# Substitutions in an antibody Fv against a Methanosarcinales acylphosphatase

Target, acylphosphatase from Methanosarcinales: MDGRYYNVTVTGDVQDIGFRNFIESTANLYHVRGYVFNDPDGSVRMLCGGSVESVNELFHAIQTRAPPGISIGQFVKDEIITDIDLNIPSEFLKLGTDEIADIGRKLEGC

Starting Fv, heavy chain (HC) and light chain (LC), each numbered sequentially: VH: EVQLQQSGPELVQPGASVKISCKTSGYTSTTNLFHWVKQSHGKSLEWIGGINLSDGKTSYKQSFKDKATLTVDKSSSTAYMELNSLTSEDSAVYYCATALGLYWGQGTLVTVSA VL: DILLTQSPAILSVSPGERVSFSCRASQSVDVNLHWFQQRINGSPRLLIEYISKLLSGIPSRFSGSGSGTDFTLTINSVESEDIADYYCQQLKNRGSTFGSGTKLEIK

All structures and outcomes here are computed predictions, with no experimental confirmation.

1. LC K53R, in CDR-L2, makes a much poorer predicted binder. The lysine hydrogen-bonds to the backbone of target T64 and A66 and lies against R65 and P68. Arginine keeps the charge, but the complex can no longer be modelled reliably, perhaps because its broad tip fits this loop badly.

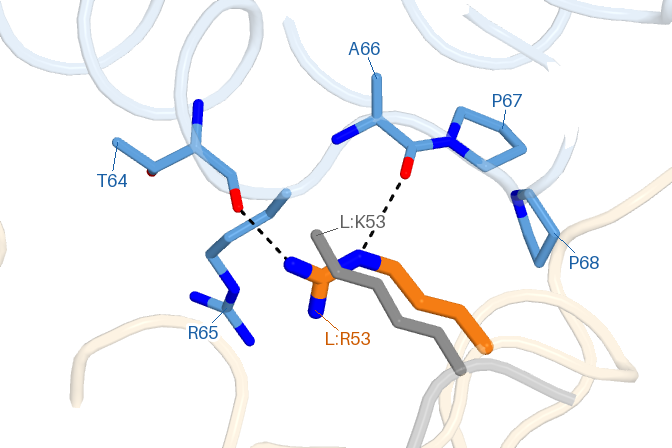
LC K53R beside target T64 to P68, with the old side chain gray, the new one orange and target residues blue. Throughout, dashed lines are the polar contacts of just the one model drawn; the text counts only contacts that most of the models share.

2. With HC N32F, in CDR-H1, predicted affinity falls. The asparagine hydrogen-bonds to target S54 and, through its backbone, to target E57. Phenylalanine cannot make the side-chain bond and is probably too bulky for this polar spot. The variant's placement is uncertain.

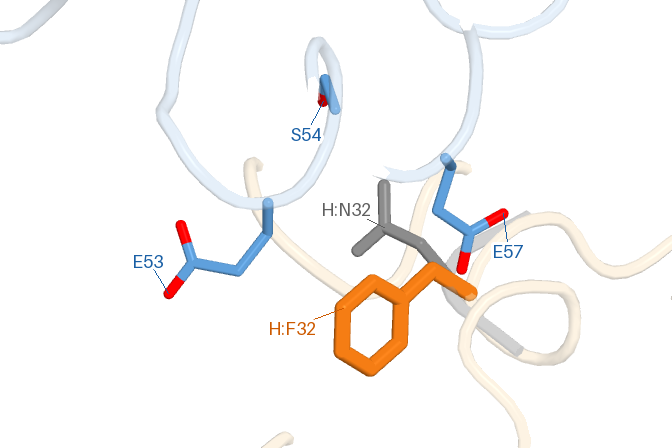
HC N32F with target E53, S54 and E57.

3. LC L91W, in CDR-L3, is predicted to impair binding severely. Leucine makes a hydrophobic contact with target L29, while tryptophan yields no dependable arrangement. The indole likely needs more room than the site offers.

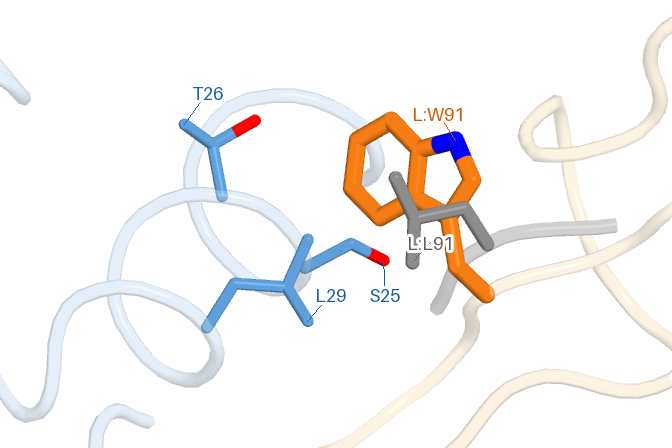
LC L91W with target S25, T26 and L29.

4. HC S29L, in CDR-H1, raises predicted affinity and becomes the parent. Serine only grazes target E57, and leucine brushes H60 as well. Elsewhere, LC N93 gains a backbone-to-backbone hydrogen bond with target S25. The direct contacts are too faint to explain the gain well.

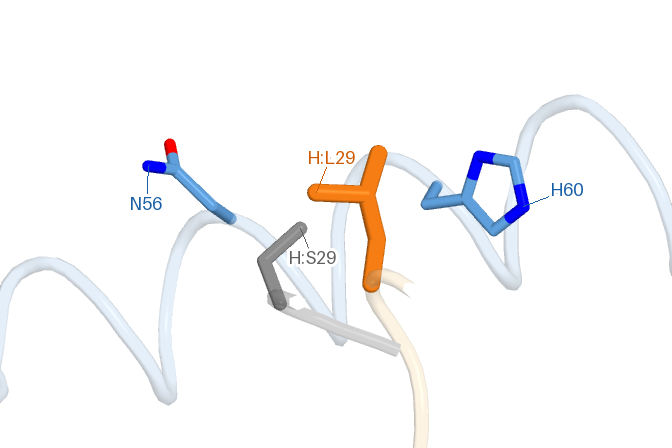
HC S29L near target N56 and H60.

5. HC T30F (CDR-H1), HC N52L (CDR-H2) and LC V31I (CDR-L1) together give a better predicted binder, and all are kept. HC F30 covers target E57 as well as H60. HC L52 trades hydrogen bonds to target S54 and the Y30 backbone for packing against Y30 and H31. LC I31 holds target F22 but leaves P67. Nearby, HC L100 gains a backbone bond to target R65, and HC S54 loses its bond to target S54. More nonpolar contact may help, though no substitution can be credited alone.

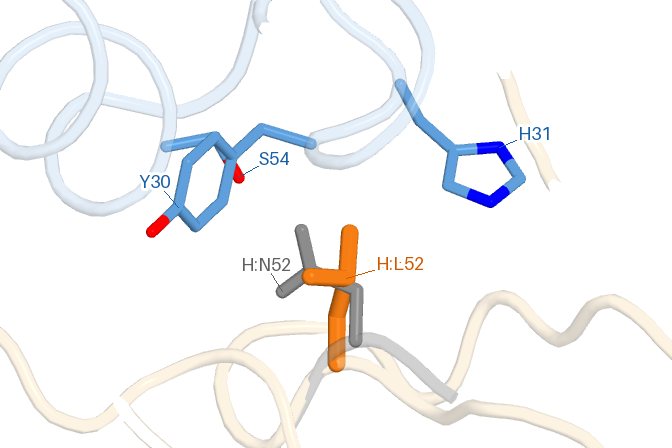
HC N52L with target Y30, H31 and S54.

6. When HC L33Y (CDR-H1) is paired with LC N32R (CDR-L1), predicted affinity drops sharply, and the parent stays. HC L33 rests on target L29 and Y30, and LC N32 hydrogen-bonds to target S25. Both replacements are larger, and either could be why the Fv finds no convincing position.

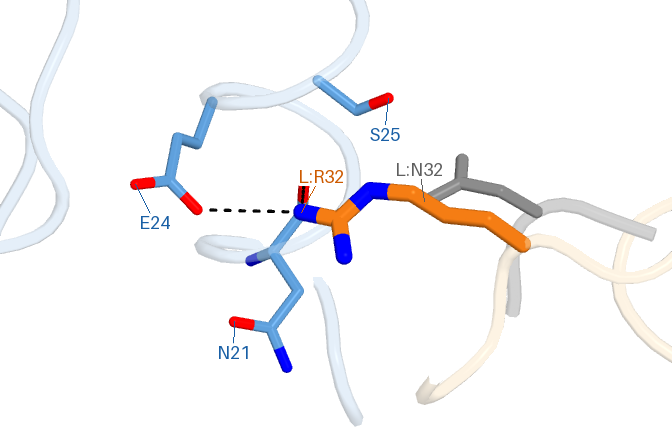
LC N32R with target N21, E24 and S25.

7. HC A99G, in CDR-H3, is predicted to improve binding and is carried forward. The backbone hydrogen bond to target R65 survives, and HC F30 now also reaches target A61 and R65. Removing the methyl group may let the heavy chain settle closer to the helix.

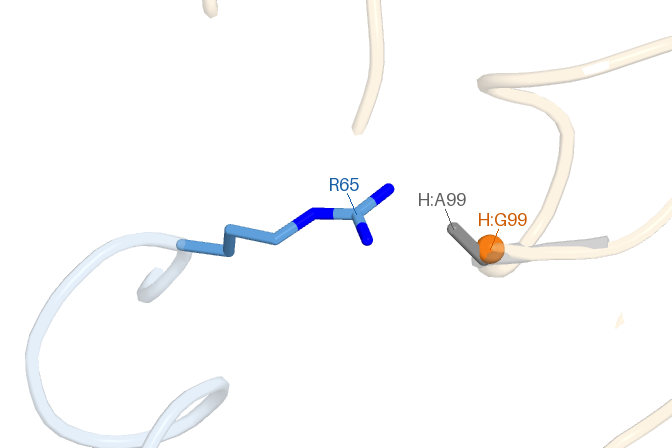
HC A99G beside target R65.

8. HC T31V (CDR-H1) with HC S54D and HC K57A (CDR-H2) leaves predicted affinity essentially unchanged, so the parent is retained. Each position keeps its contacts: 31 its backbone bond to target E57, 54 its bond to target S51 and contact with E53, and 57 its contact with target H31. LC N93 loses its backbone bonding to target S25. These HC positions seem tolerant, unless opposing effects cancel.

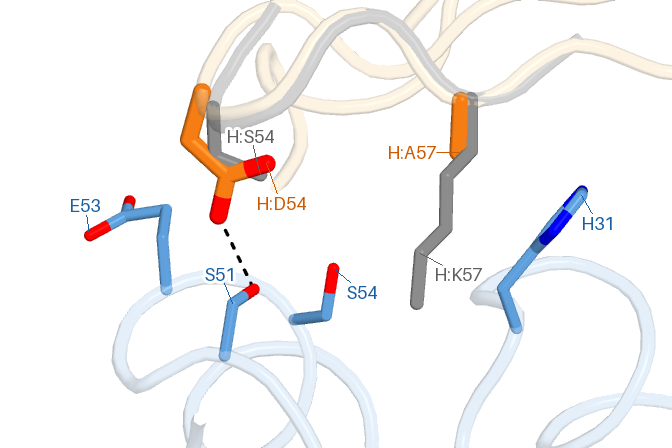
HC S54D and K57A with target H31, S51, E53 and S54.

9. LC S52F (CDR-L2) plus LC K92Y (CDR-L3) is a far poorer predicted binder. At 52, a glancing contact with target P68 becomes real packing. At 92, lysine skims target S25 and L29, whereas tyrosine makes no lasting contact. Neighbouring LC N93 loses its backbone-to-backbone bonds with those same residues, so a disturbed CDR-L3 may outweigh the new packing.

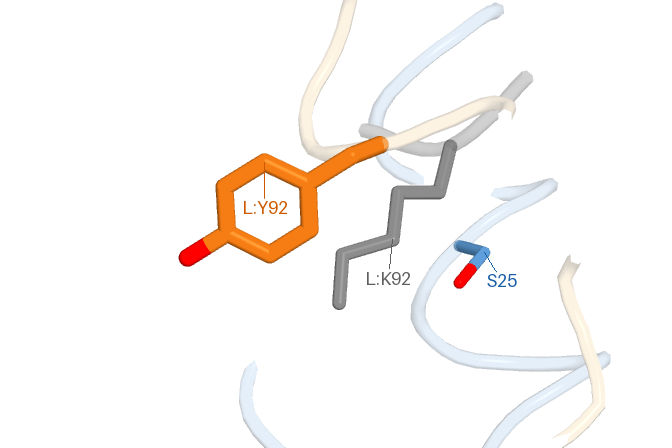
LC K92Y near target S25.

10. Combining HC F30W and HC L33F (CDR-H1) with HC S54K (CDR-H2) decreases predicted affinity greatly. In the parent, HC F30 spans target E57, H60, A61 and R65, HC L33 meets target L29 and Y30, and HC S54 bonds to target S51. All the side chains grow, so crowding is plausible, but the modelled complex is too uncertain to locate it.

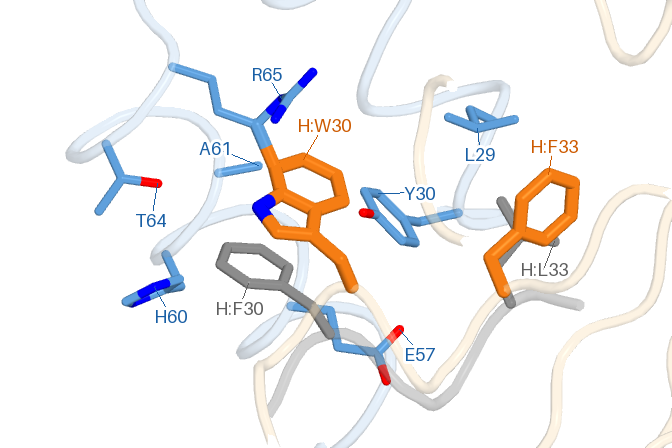
HC F30W and L33F with target L29, Y30, E57, H60, A61 and R65.

11. HC F30R (CDR-H1), HC L100W (CDR-H3) and LC I31R (CDR-L1) bring a steep fall in predicted affinity, with no trustworthy binding geometry. The arginines put charge where HC F30 covers the helix around target H60 and LC I31 touches target G18 and F22. Tryptophan adds bulk where HC L100 fits against target Y30 and R65. Any of these could be responsible.

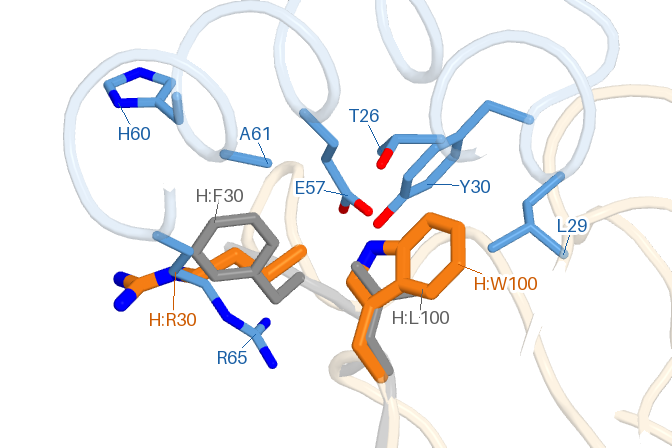
HC F30R and L100W laid onto the parent's pose, with target T26, L29, Y30, E57, H60, A61 and R65.

12. HC L29F (CDR-H1) with HC G99I (CDR-H3) is predicted to impair binding badly. The parent's leucine leans on target H60, and its glycine bonds to target R65 through the backbone. The variant cannot be placed with confidence. A branched side chain may take up the room glycine freed, though the phenylalanine could also contribute.

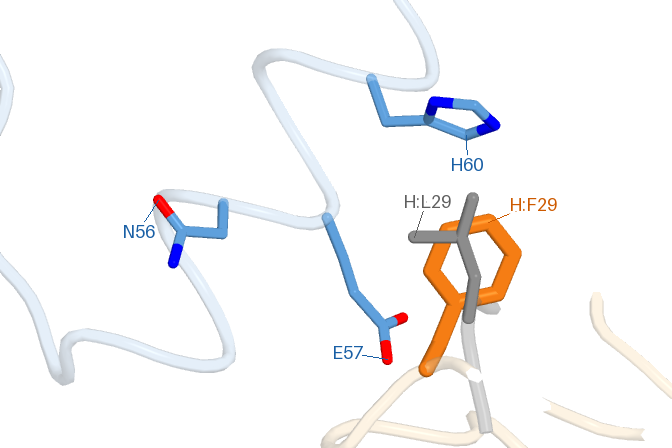
HC L29F with target N56, E57 and H60.

13. With HC G99Q alone, predicted affinity decreases. The backbone bond to target R65 remains, but HC L29 leaves target H60, and HC F30 gives up target A61 and R65 while picking up N56. Since glycine also outperforms alanine, a side chain here appears to displace CDR-H1.

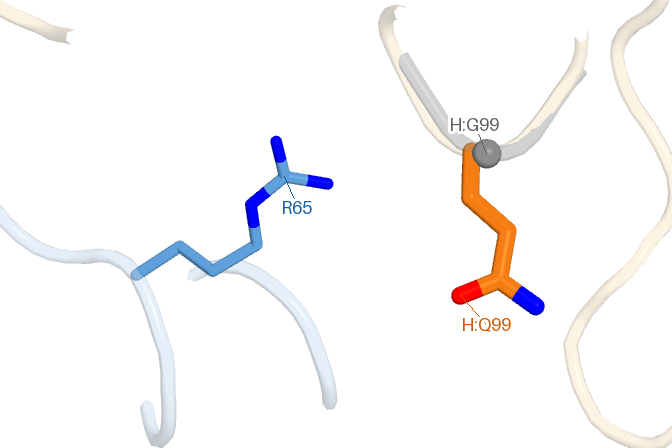
HC G99Q beside target R65.

14. HC S54K, T58H and S59F, all in CDR-H2, make a much poorer predicted binder whose orientation is unresolved. In the parent, HC S54 bonds to target S51, HC T58 grazes target H31, and HC S59 hydrogen-bonds to that histidine. Replacing these small hydroxyl residues may crowd the loop and cost its bonds. S54K also appears in variant 10, but is never tested alone.

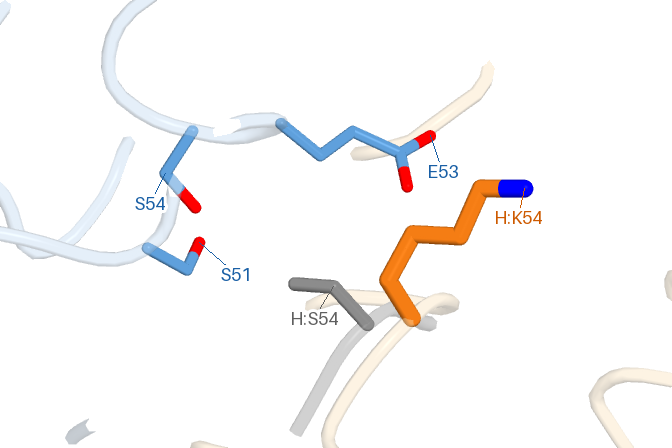
HC S54K with target S51, E53 and S54.

15. With LC N32F (CDR-L1) and LC K92R (CDR-L3), predicted affinity rises, and the variant becomes the parent. Phenylalanine exchanges a hydrogen bond to target S25 for packing across N21, F22 and S25. Arginine only lightly touches target N21, E24 and S25. The gain comes despite losing the HC S54 bond to target S51, the LC K53 contact with target R65, and the backbone-to-backbone bond from LC N93 to target S25. The ring's broader contact is a plausible cause, but the pair is not separated.

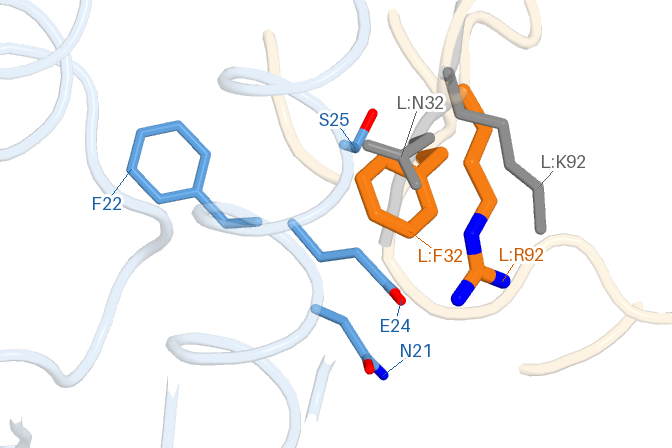
LC N32F and K92R with target N21, F22, E24 and S25.

16. HC L52I, in CDR-H2, leaves predicted affinity about level and is not adopted. Both isomers sit against target Y30 and H31. HC N32 adds contact with target E53 and HC S54 regains its bond to target S51, without a clear benefit. Either aliphatic shape seems to fit.

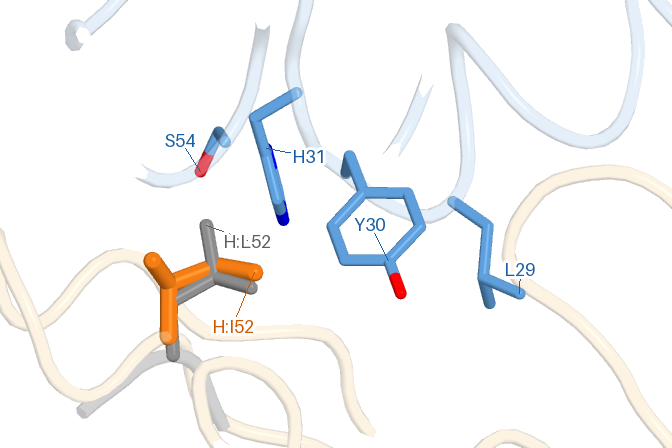
HC L52I with target L29, Y30, H31 and S54.

The best design is variant 15, a far better predicted binder than the start, with a confidently modelled interface. It carries HC S29L, T30F, N52L and A99G, and LC V31I, N32F and K92R.

Final sequence: VH: EVQLQQSGPELVQPGASVKISCKTSGYTLFTNLFHWVKQSHGKSLEWIGGILLSDGKTSYKQSFKDKATLTVDKSSSTAYMELNSLTSEDSAVYYCATGLGLYWGQGTLVTVSA VL: DILLTQSPAILSVSPGERVSFSCRASQSVDIFLHWFQQRINGSPRLLIEYISKLLSGIPSRFSGSGSGTDFTLTINSVESEDIADYYCQQLRNRGSTFGSGTKLEIK

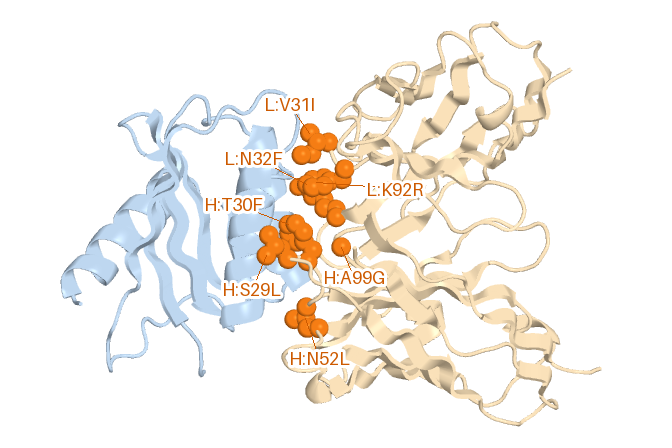
The final complex, with the target pale blue, the binder pale orange and side chains that differ from the start as orange spheres.

Against this target, the predictions favor nonpolar coverage of exposed helix faces. HC L29 and F30 cover the region around target H60, while LC I31, F32 and Y50 gather around target F22. At target L29, Y30 and H31, medium aliphatic side chains do well: leucine at HC 33, HC 100 and LC 91, and leucine or isoleucine at HC 52.

They also favor keeping the polar anchors. LC K53 bonds to the backbone of target T64 and A66, HC N32 to target S54, and LC N93 and R94 to the stretch from target S25 to N28. Framework residues LC E49 and HC K74 form salt bridges with target R65 and E53, respectively, though neither was varied. At HC 99, where the backbone meets target R65, glycine is the best residue tried.

The clearest substitutions to avoid are arginine at LC 53, tryptophan at LC 91, phenylalanine at HC 32 and glutamine at HC 99. Combinations that enlarge HC 33, HC 100 or the small CDR-H2 residues also fare poorly, with the individual causes unresolved. Added bulk is predicted to suit this interface mainly where a small residue leaves nearby target surface uncovered.